# Designing a nanobody against peptide deformylase

The target is bacterial peptide deformylase: MAIAPIRIVGDPVLHTPTAPVQVAADGSLPANLNGLISTMYDTMDAAHGVGLAANQIGYGLRVFVYDCAEDCRQTARRRGVVINPILETSEIPETMPDPDTDNEGCLSVPGESFPIGRAQWARVTGLDADGNPVTTEGTGLFARMLQHETGHLDGFLYLDYLIGRHARSAKRAIKSRHWGVPGLSWMPGEVPDPFGP

The starting nanobody, numbered sequentially like the target: DVQLVESGGGLVQPGGSLRLSCAASESISRFNVMAWYRQGPGEQRELVAVINSNGITRYADSVKGRFTISRDNAKNMVYLLMSNLRPEDTAVYYCNRNANAPWGQGTQVTVSS

Structure prediction before any mutation:
């Protein structure tokens, strides 16, 4: 199917809160939404991502897709879409992020990763592709993904939560890679994937 | 449960200003994001402004340049300063930690000449 270019930090669509998907009075979703969701799944899969927000491929709509391992068990993966997500989390740990276990990367910041503290538990409510209510929640990596993807839809990148040395390193990386300007993107499958095979 | 109570709404003429307040029953410093939403007549609830734990803000295009979100973690308060109000800003405004259900009562803002 179709794969879309992934927008890179600096594109305004990544830094603006997304608009809600309009739901009709009878609960139906816009007819063209399925095409976008299909492209999001295909793009996420080609990029070997565990999640993708619509604005990462240039659509300012409140939708994300995911395919993410359930905690530490590699054989249990959860895959789906959430439309108009609302995020709930536990409190953020007061401890400093562990550079060995709390690293986070982003398809819109390819090739970079930094330690960032996330809540240990998260839940998202919204609609699935059929317009039915859906709730998805988890801990660990899954919770990190939910917070990461919902953050995109709020107009944040994980870089916006960095502090101290890591915030400075991120700013240097953006400058050295000539990012932070509109119009940059990369196409999955045409360049080495920053997240591995 | 964290309780969030919105206040500061009212009737205002176009071009006017209002400051909305959101009081939290417990600390907000440990939450990633605080947000203001609004819902106009016959419309879905929409995100208006967000502020993250580092104080970085984002705004919907419809309000950018006119609204300012802020937070005071010491007082457990979140604010929305609304300037140059327009009739289309008429809505019930809700504060939420972008992770809290149920929603509060909200505060009504009506912009009318």
């Amino acid at each position: 199917m179709a794969i879309a270019p992934i927008r890179i930090v600096g594109d305004p669509v990544l830094h603006t809160p997304t608009a809600p998907v309009q739901v009709a009075a009878d609960g139906s979703l816009p007819a063209n939404l399925n095409g976008l969701i299909s492209t999001m799944y295909d793009t996420m899969d080609a990029a070997h991502g565990v999640g993708l927000a619509a604005n990462q491929i240039g659509y300012g709509l409140r939708v994300f897709v995911y395919d993410c391992a359930e905690d530490c068990r590699q054989t249990a993966r959860r895959r789906g879409v959430v439309i108009n997500p609302i995020l709930e989390t536990s409190e953020i740990p007061e401890t400093m992020p562990d550079p060995d276990t709390d690293n986070e990367g982003c398809l819109s910041v390819p090739g970079e990763s930094f330690p960032i503290g996330r809540a240990q538990w998260a839940r998202v409510t919204g609609l699935d592709a059929d317009g039915n209510p859906v709730t998805t929640e988890g801990t660990g990596l899954f919770a990190r993904m939910l917070q990461h993807e919902t953050g995109h839809l709020d107009g944040f990148l994980y870089l916006d939560y960095l502090i101290g040395r890591h915030a400075r390193s991120a700013k240097r990386a953006i400058k050295s890679r000539h990012w932070g300007v509109p119009g940059l993107s990369w196409m999955p499958g045409e360049v080495p994937d920053p997240f591995g095979p | 449960d964290v309780q969030l109570v919105e206040s500061g709404g009212g009737l205002v003429q176009p071009g006017g200003s209002l400051r909305l307040s959101c009081a939290a029953s417990e600390s907000i410093s440990r939450f990633n994001v605080m947000a203001w939403y609004r819902q106009g007549p016959g419309e879905q609830r929409e995100l208006v402004a967000v502020i993250n734990s580092n104080g970085i803000t984002r705004y919907a295009d419809s309000v950018k340049g006119r609204f300012t979100i802020s937070r005071d973690n010491a007082k457990n308060m979140v604010y929305l300063l609304m300037s140059n109000l327009r009739p289309e800003d008429t809505a019930v405004y809700y504060c939420n930690r972008n992770a809290n259900a149920p929603w509060g009562q909200g505060t009504q803002v009506t912009v009318s000449s």

Every structure and binding effect described here is a computer prediction, not a measurement.

## CDR2 and the neighboring loops

The first variant is N54Q, in the nanobody's CDR2. N54 hydrogen-bonds to the backbone of target D160, Y161 and L162 and rests against Y161. The replacement is predicted to be severely damaging. Q54 keeps the packing but loses the hydrogen bonds, and the pose shifts. Glutamine offers the same amide on a longer arm, which probably overshoots these backbone groups.

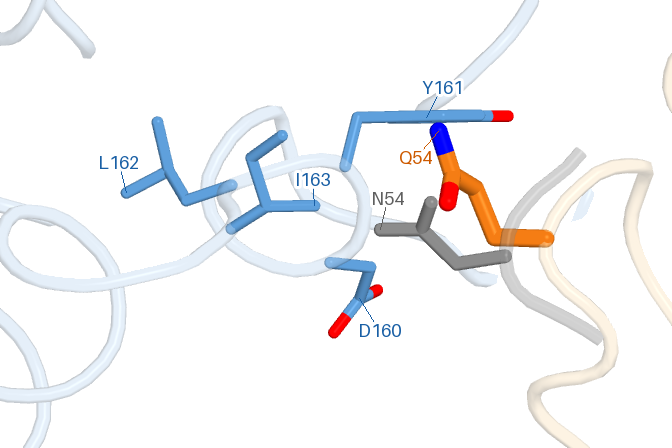
N54Q beside target D160, Y161 and L162, with the old side chain gray, the new one orange and target residues blue. Dashes in these pictures mark polar contacts in a single prediction; the discussion ignores those that don't recur across predictions.

The starting design remains the template, the best design so far, for R30S/N98G/N100W. In CDR1, R30 forms salt bridges with target E91 and E94; in CDR3, N98 hydrogen-bonds to target D154 and N100 grazes L87. This set is predicted to be very damaging. W100 lies against target E88, but S30 and G98 make only faint contact. The new packing may not repay the lost polar interactions.

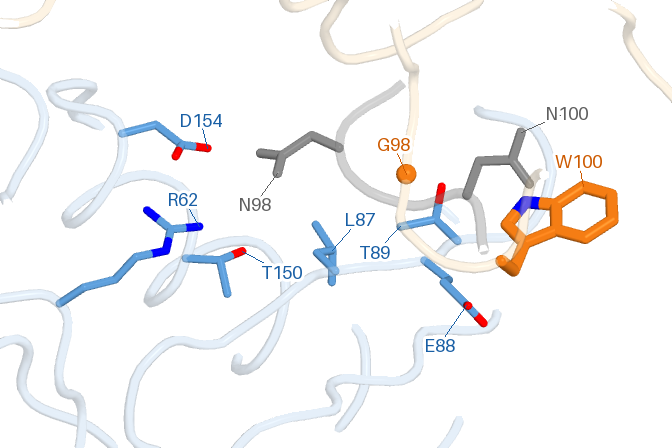
N100W and N98G near target L87, E88 and D154.

In F31V/N32F/Y59F, only the binder's N32 starts with a firm contact, against target Y161. The combination is predicted to be tolerated, with no real gain, so the template stays. F32 spreads over target I92, R118, A119 and Y161, while binder N98 loses its bond to D154. There seems to be room for a ring here, though more contact brings no net benefit.

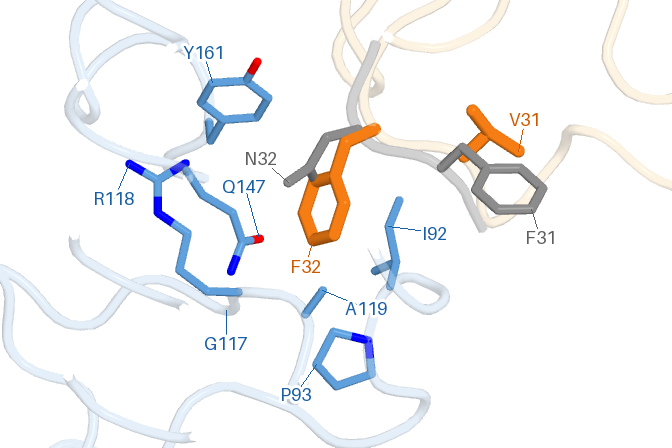
N32F and F31V near target I92, R118, A119 and Y161.

R30G/R58Y/A99P replaces the binder's salt-bridging R30, its A99, which touches target E88, and R58 in CDR2. R58 lies against target H15, P17, G155 and F156, hydrogen-bonds to the G155 backbone and pairs with D160. The prediction is heavily damaging, and no reliable pose emerges. Tyrosine cannot supply arginine's charge, a plausible cause, but the other replacements may contribute.

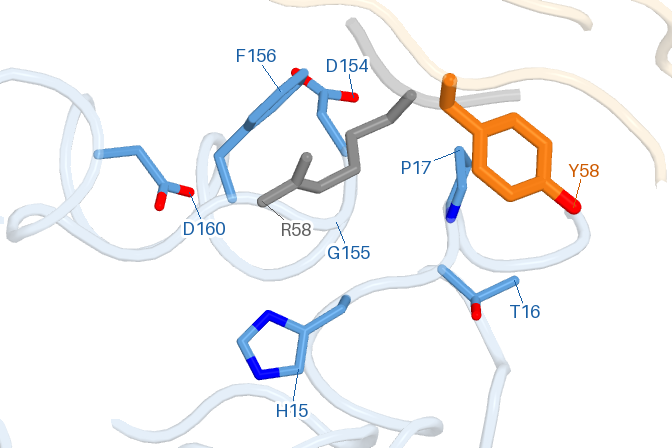
R58Y with target H15, P17, G155, F156 and D160.

## CDR3 and the target strand

N98Q lengthens the binder residue that hydrogen-bonds to target D154. It is predicted to be tolerated, essentially neutral, and is not kept. Q98 settles against strand residue L87 instead, and binder V33 picks up target F156. The D154 bond therefore looks replaceable.

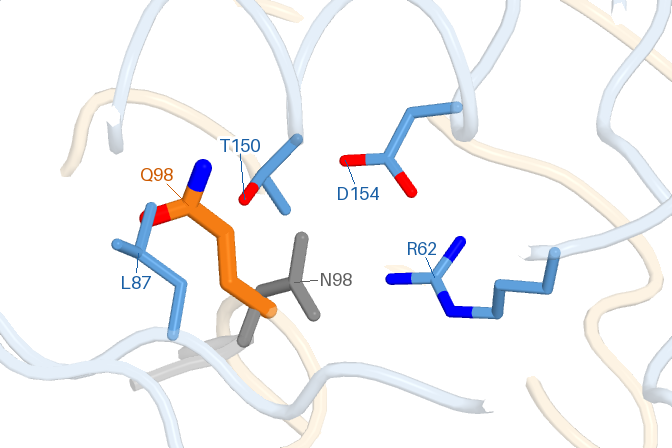
N98Q near target L87 and D154.

Next comes Y59G/A99P/N100S. The binder's Y59 brushes target T16 and P17, A99 rests on E88, and N100 skims L87. This variant is predicted to be advantageous and becomes the template. P99 and N98 now both pack against target I86, while binder N32 leaves Y161 and N98 gives up D154. Proline may steady CDR3 against the hydrophobic I86, but its effect cannot be separated from those of G59 and S100.

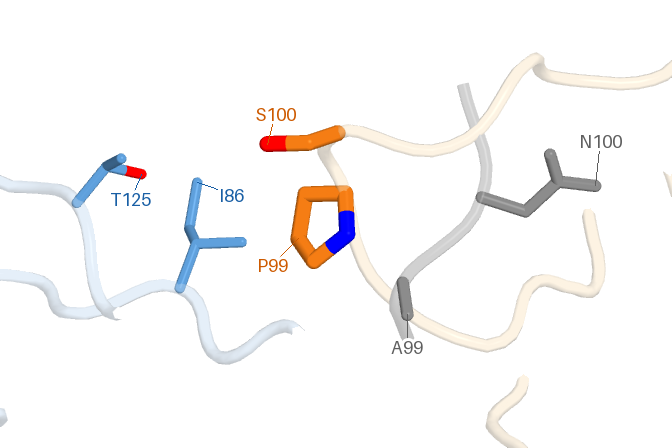
A99P and N100S near target I86 and T125, with the old binder superimposed on the new pose.

## Around target F156 and D160

I56Y changes a CDR2 residue that sits against target F156 and D160. On the new template, it is predicted to be strongly damaging. Y56 still reaches D160 but loses F156. A compact, branched side chain apparently fits against that ring better than a long aromatic one.

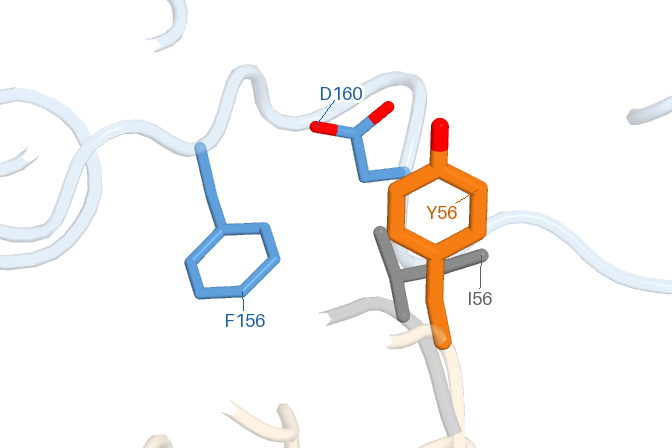
I56Y beside target F156 and D160.

R58E reverses the charge of the binder residue that spans target H15, P17, G155 and F156 and pairs with D160. The predicted effect is severely damaging, leaving no dependable pose. Glutamate would probably repel D160, and it cannot donate arginine's hydrogen bond to the backbone.

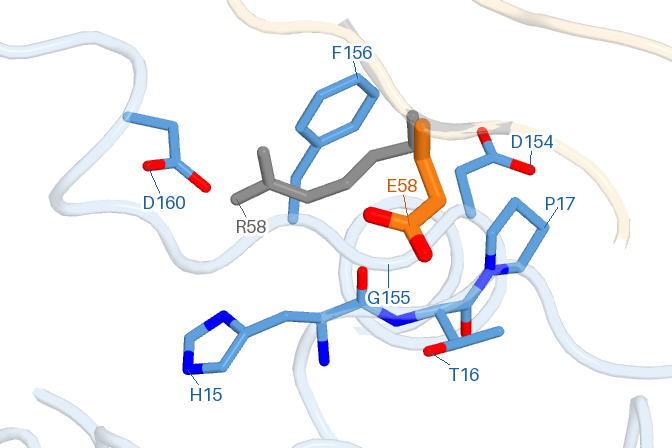
R58E near target H15, G155, F156 and D160, with the variant superimposed on the earlier design's pose.

In the template, R30 now packs on target E91, N54 bonds to the backbone from D160 to L162, and N98 touches I86. Replacing them with R30S/N54T/N98E is predicted to be highly damaging. S30 has no lasting contact, T54 keeps its D160 bond and Y161 packing but drops the other bonds, and E98 only grazes L87 and E88. Threonine likely stands in poorly for the amide, though all the replacements weaken contacts.

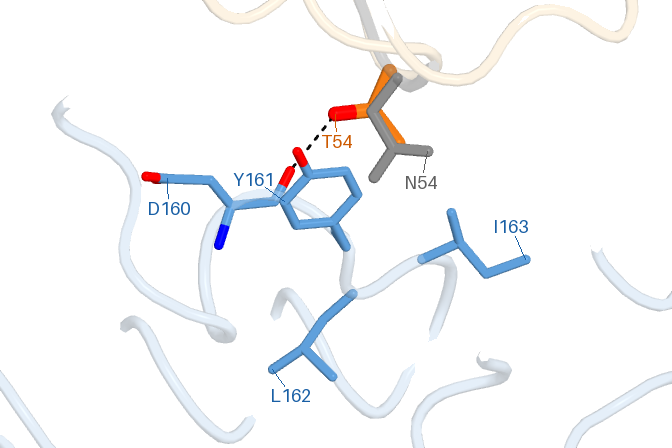
N54T beside target D160, Y161 and L162.

V50L/N52V/T57I makes CDR2 more hydrophobic. V50 packs on target F156, N52 lies against F156 and Y161 while bonding to the D160 backbone, and T57 just reaches F156. Together the replacements are predicted to be very damaging, and the model finds no convincing pose. Valine's side chain cannot hydrogen-bond, and leucine may crowd F156, but neither explanation is tested alone.

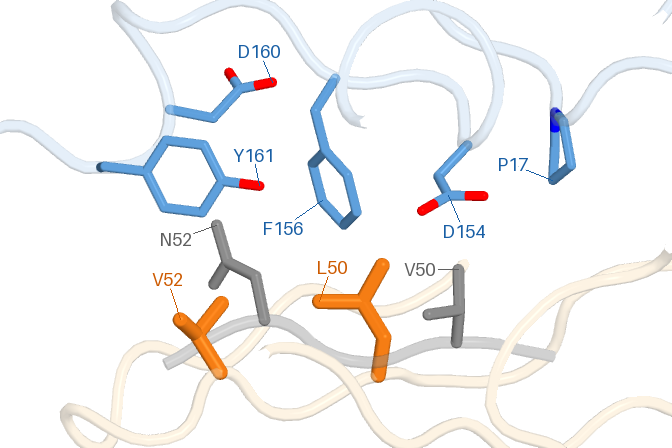
N52V and V50L near target F156, D160 and Y161.

R30E/I56R/G59R puts charged replacements where the binder touches target E91 (R30), packs on F156 and D160 (I56), and skims T16 and P17 (G59). The result is predicted to be deeply damaging. The nanobody adopts a different pose, with E30 faintly touching target L162 to G164 and neither new arginine holding a contact. Losing isoleucine's packing and bringing an acid toward E91 could both be responsible.

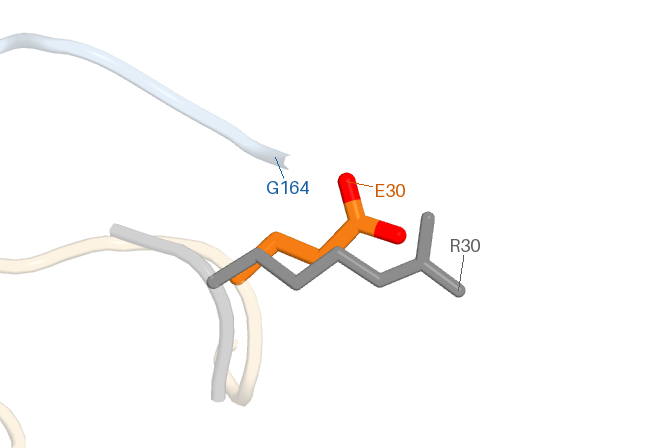
R30E near target G164, with the old binder superimposed on the new pose.

T57A trims a CDR2 residue that has only a glancing contact with target F156. This replacement is predicted to be advantageous and joins the template. A57 has no steady contact of its own. Elsewhere, binder R30 gains a backbone-to-backbone hydrogen bond with target I92, and binder R97 a salt bridge with E88. The effect seems indirect, and the local contacts do not explain it.

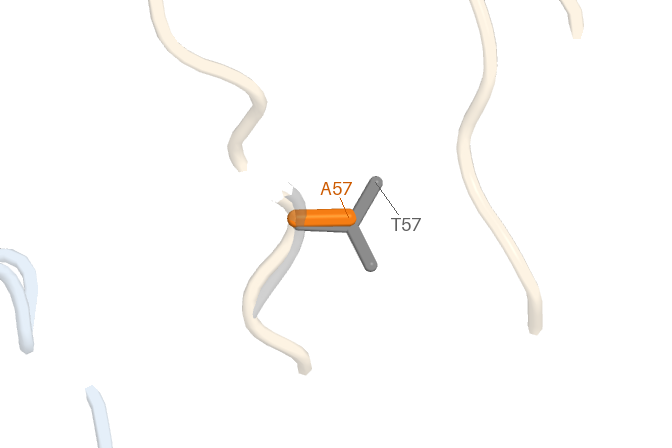
T57A, with no target residue close enough to be drawn.

R30T/N54Q/R58Y follows on this template. Binder R30 contacts target E91 and I92, N54 bonds to the D160–L162 backbone, and R58 pairs with D160 while now bonding to the backbone of H15 as well as G155. A heavily damaging effect is predicted, without a credible pose. N54Q was already costly alone, and losing R58 probably compounds it.

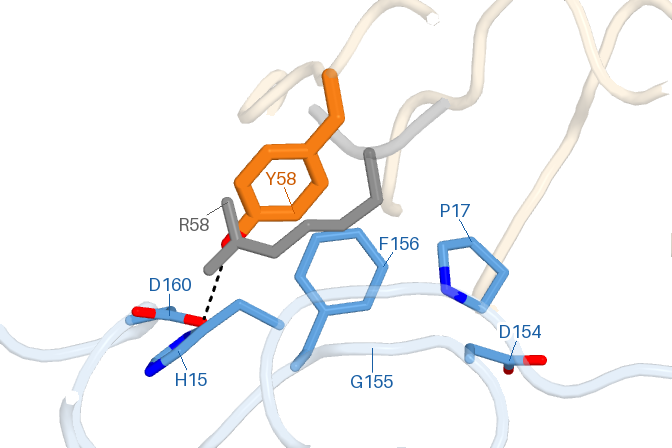
R58Y among target H15, P17, G155, F156 and D160.

N52G removes the binder side chain that lies against target F156 and Y161 and bonds to the D160 backbone. It is predicted to be severely damaging. G52 scarcely reaches F156, binder V50 loses that ring too, and R30 lets go of target E91 and I92. Asparagine may thus position its neighbors as well as making its own contacts.

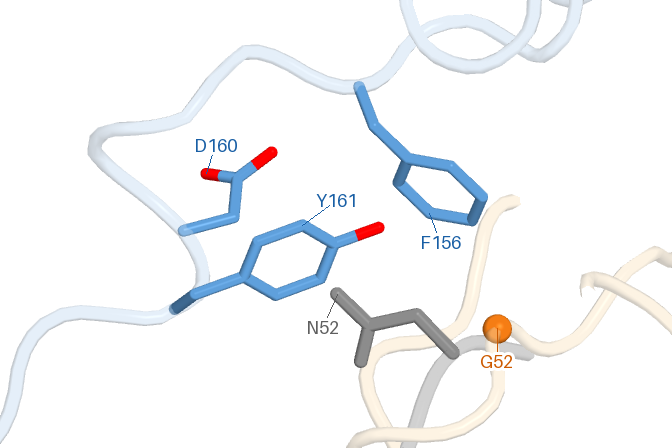
N52G beside target F156, D160 and Y161.

N52S/R58K/N98V revisits the binder's N52 and R58, both touching target F156 and D160. It also changes N98, which now packs on I86 and hydrogen-bonds to E88 and the L87 backbone. The trio is predicted to be strongly damaging. In a shifted pose, S52 loses its backbone bond and V98 moves to target P17 and D154. K58 keeps the salt bridge and the G155 bond but loses H15 and P17, hinting that charge alone may not suffice.

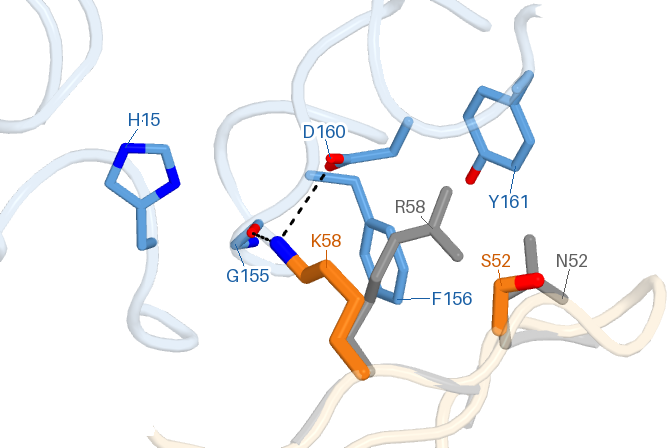
R58K and N52S near target H15, G155, F156, D160 and Y161, with the old binder superimposed on the new pose.

## The target's I86–E94 stretch and its surroundings

Before S29N/G59N/N98E, binder S29 hydrogen-bonds to target E94, G59 brushes T16 and P17, and N98 engages I86, L87 and E88. The variant is predicted to be very damaging. N29 and N59 preserve the old contacts, but E98 barely meets the strand, and the binder's R30 bond to I92 and R97 salt bridge to E88 disappear. Repulsion between E98 and target E88 is a reasonable suspect, though unproven.

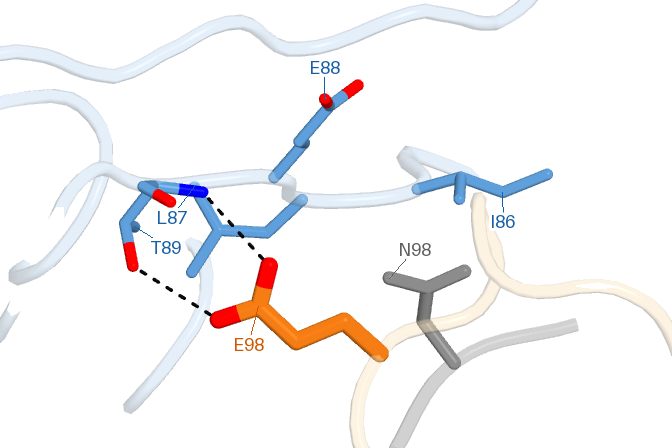
N98E beside target I86, L87, E88 and T89.

S29W swaps the CDR1 serine bonded to target E94 for a large ring system. This is predicted to be highly damaging. W29 only skims I92 and E94, and binder R97 loses its salt bridge with E88. Since asparagine kept the E94 bond, this acidic loop probably suits a small polar partner better than a bulky one.

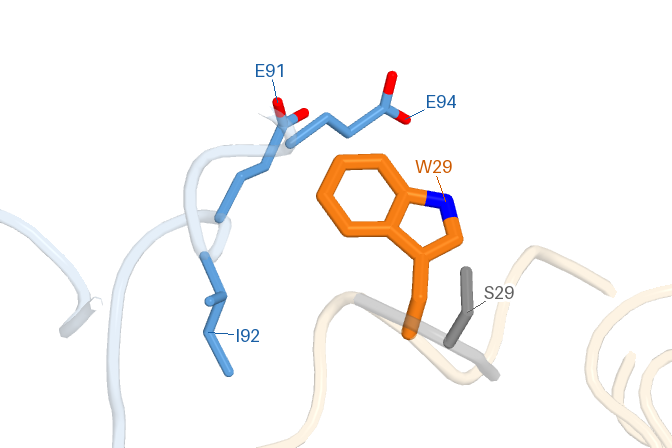
S29W near target E91, I92 and E94.

In N32Y/N54G/G59T, the outgoing N32 packs on target I92, N54 bonds to the D160–L162 backbone, and G59 lightly touches T16 and P17. The prediction is severely damaging. Y32 adds packing on target Y161 and Q147, plus a hydrogen bond to Q147, but G54 holds nothing, and binder R30 and R97 lose their partners. Given that a variant with F32 was tolerated, the missing N54 amide is the likelier cause.

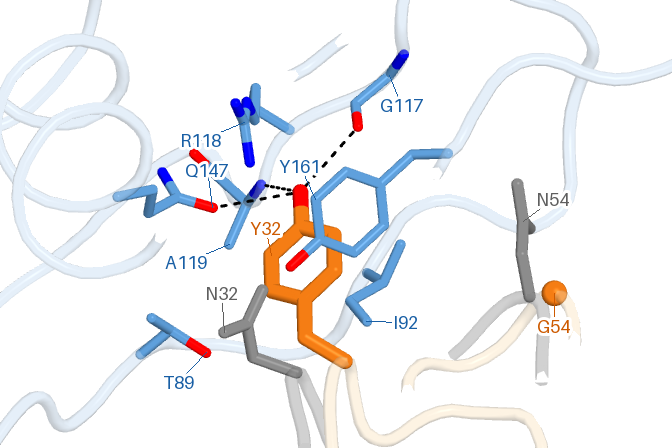
N32Y and N54G near target I92, Q147 and Y161.

## What this target wants

The best design carries T57A/Y59G/A99P/N100S. It is predicted to be strongly advantageous relative to the start, with a confidently modelled interface.

Its sequence is: DVQLVESGGGLVQPGGSLRLSCAASESISRFNVMAWYRQGPGEQRELVAVINSNGIARGADSVKGRFTISRDNAKNMVYLLMSNLRPEDTAVYYCNRNPSAPWGQGTQVTVSS

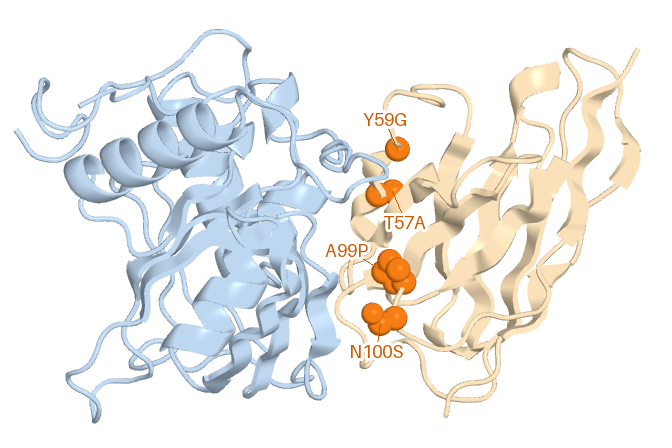
The final complex, with the target pale blue, the binder pale orange and side chains that differ from the start as orange spheres.

The predictions favor a CDR2 fitted closely around target F156 and the D160–L162 backbone. That means short amides at binder positions 52 and 54 for backbone hydrogen bonds, a compact hydrophobic isoleucine at 56, and arginine at 58 to pair with D160 and reach H15 and G155. N52G, N54Q, I56Y and R58E are each predicted to be very damaging alone. Binder V50 adds packing on F156, and framework L47 on P17.

Along the target's I86–E94 stretch, the predictions favor a small polar residue at binder position 29 facing E94, R30 against E91 and I92, and R97 opposite E88. A neutral amide at 98 and proline at 99 suit the strand around I86, though the evidence for R30, R97 and P99 is less direct. Bulk at 29 is best avoided, as probably are acids at 30 and 98. The predicted gains come from CDR3 and the lightly engaged edge of CDR2, with alanine preferred to threonine at 57 and the central CDR2 side chains left intact.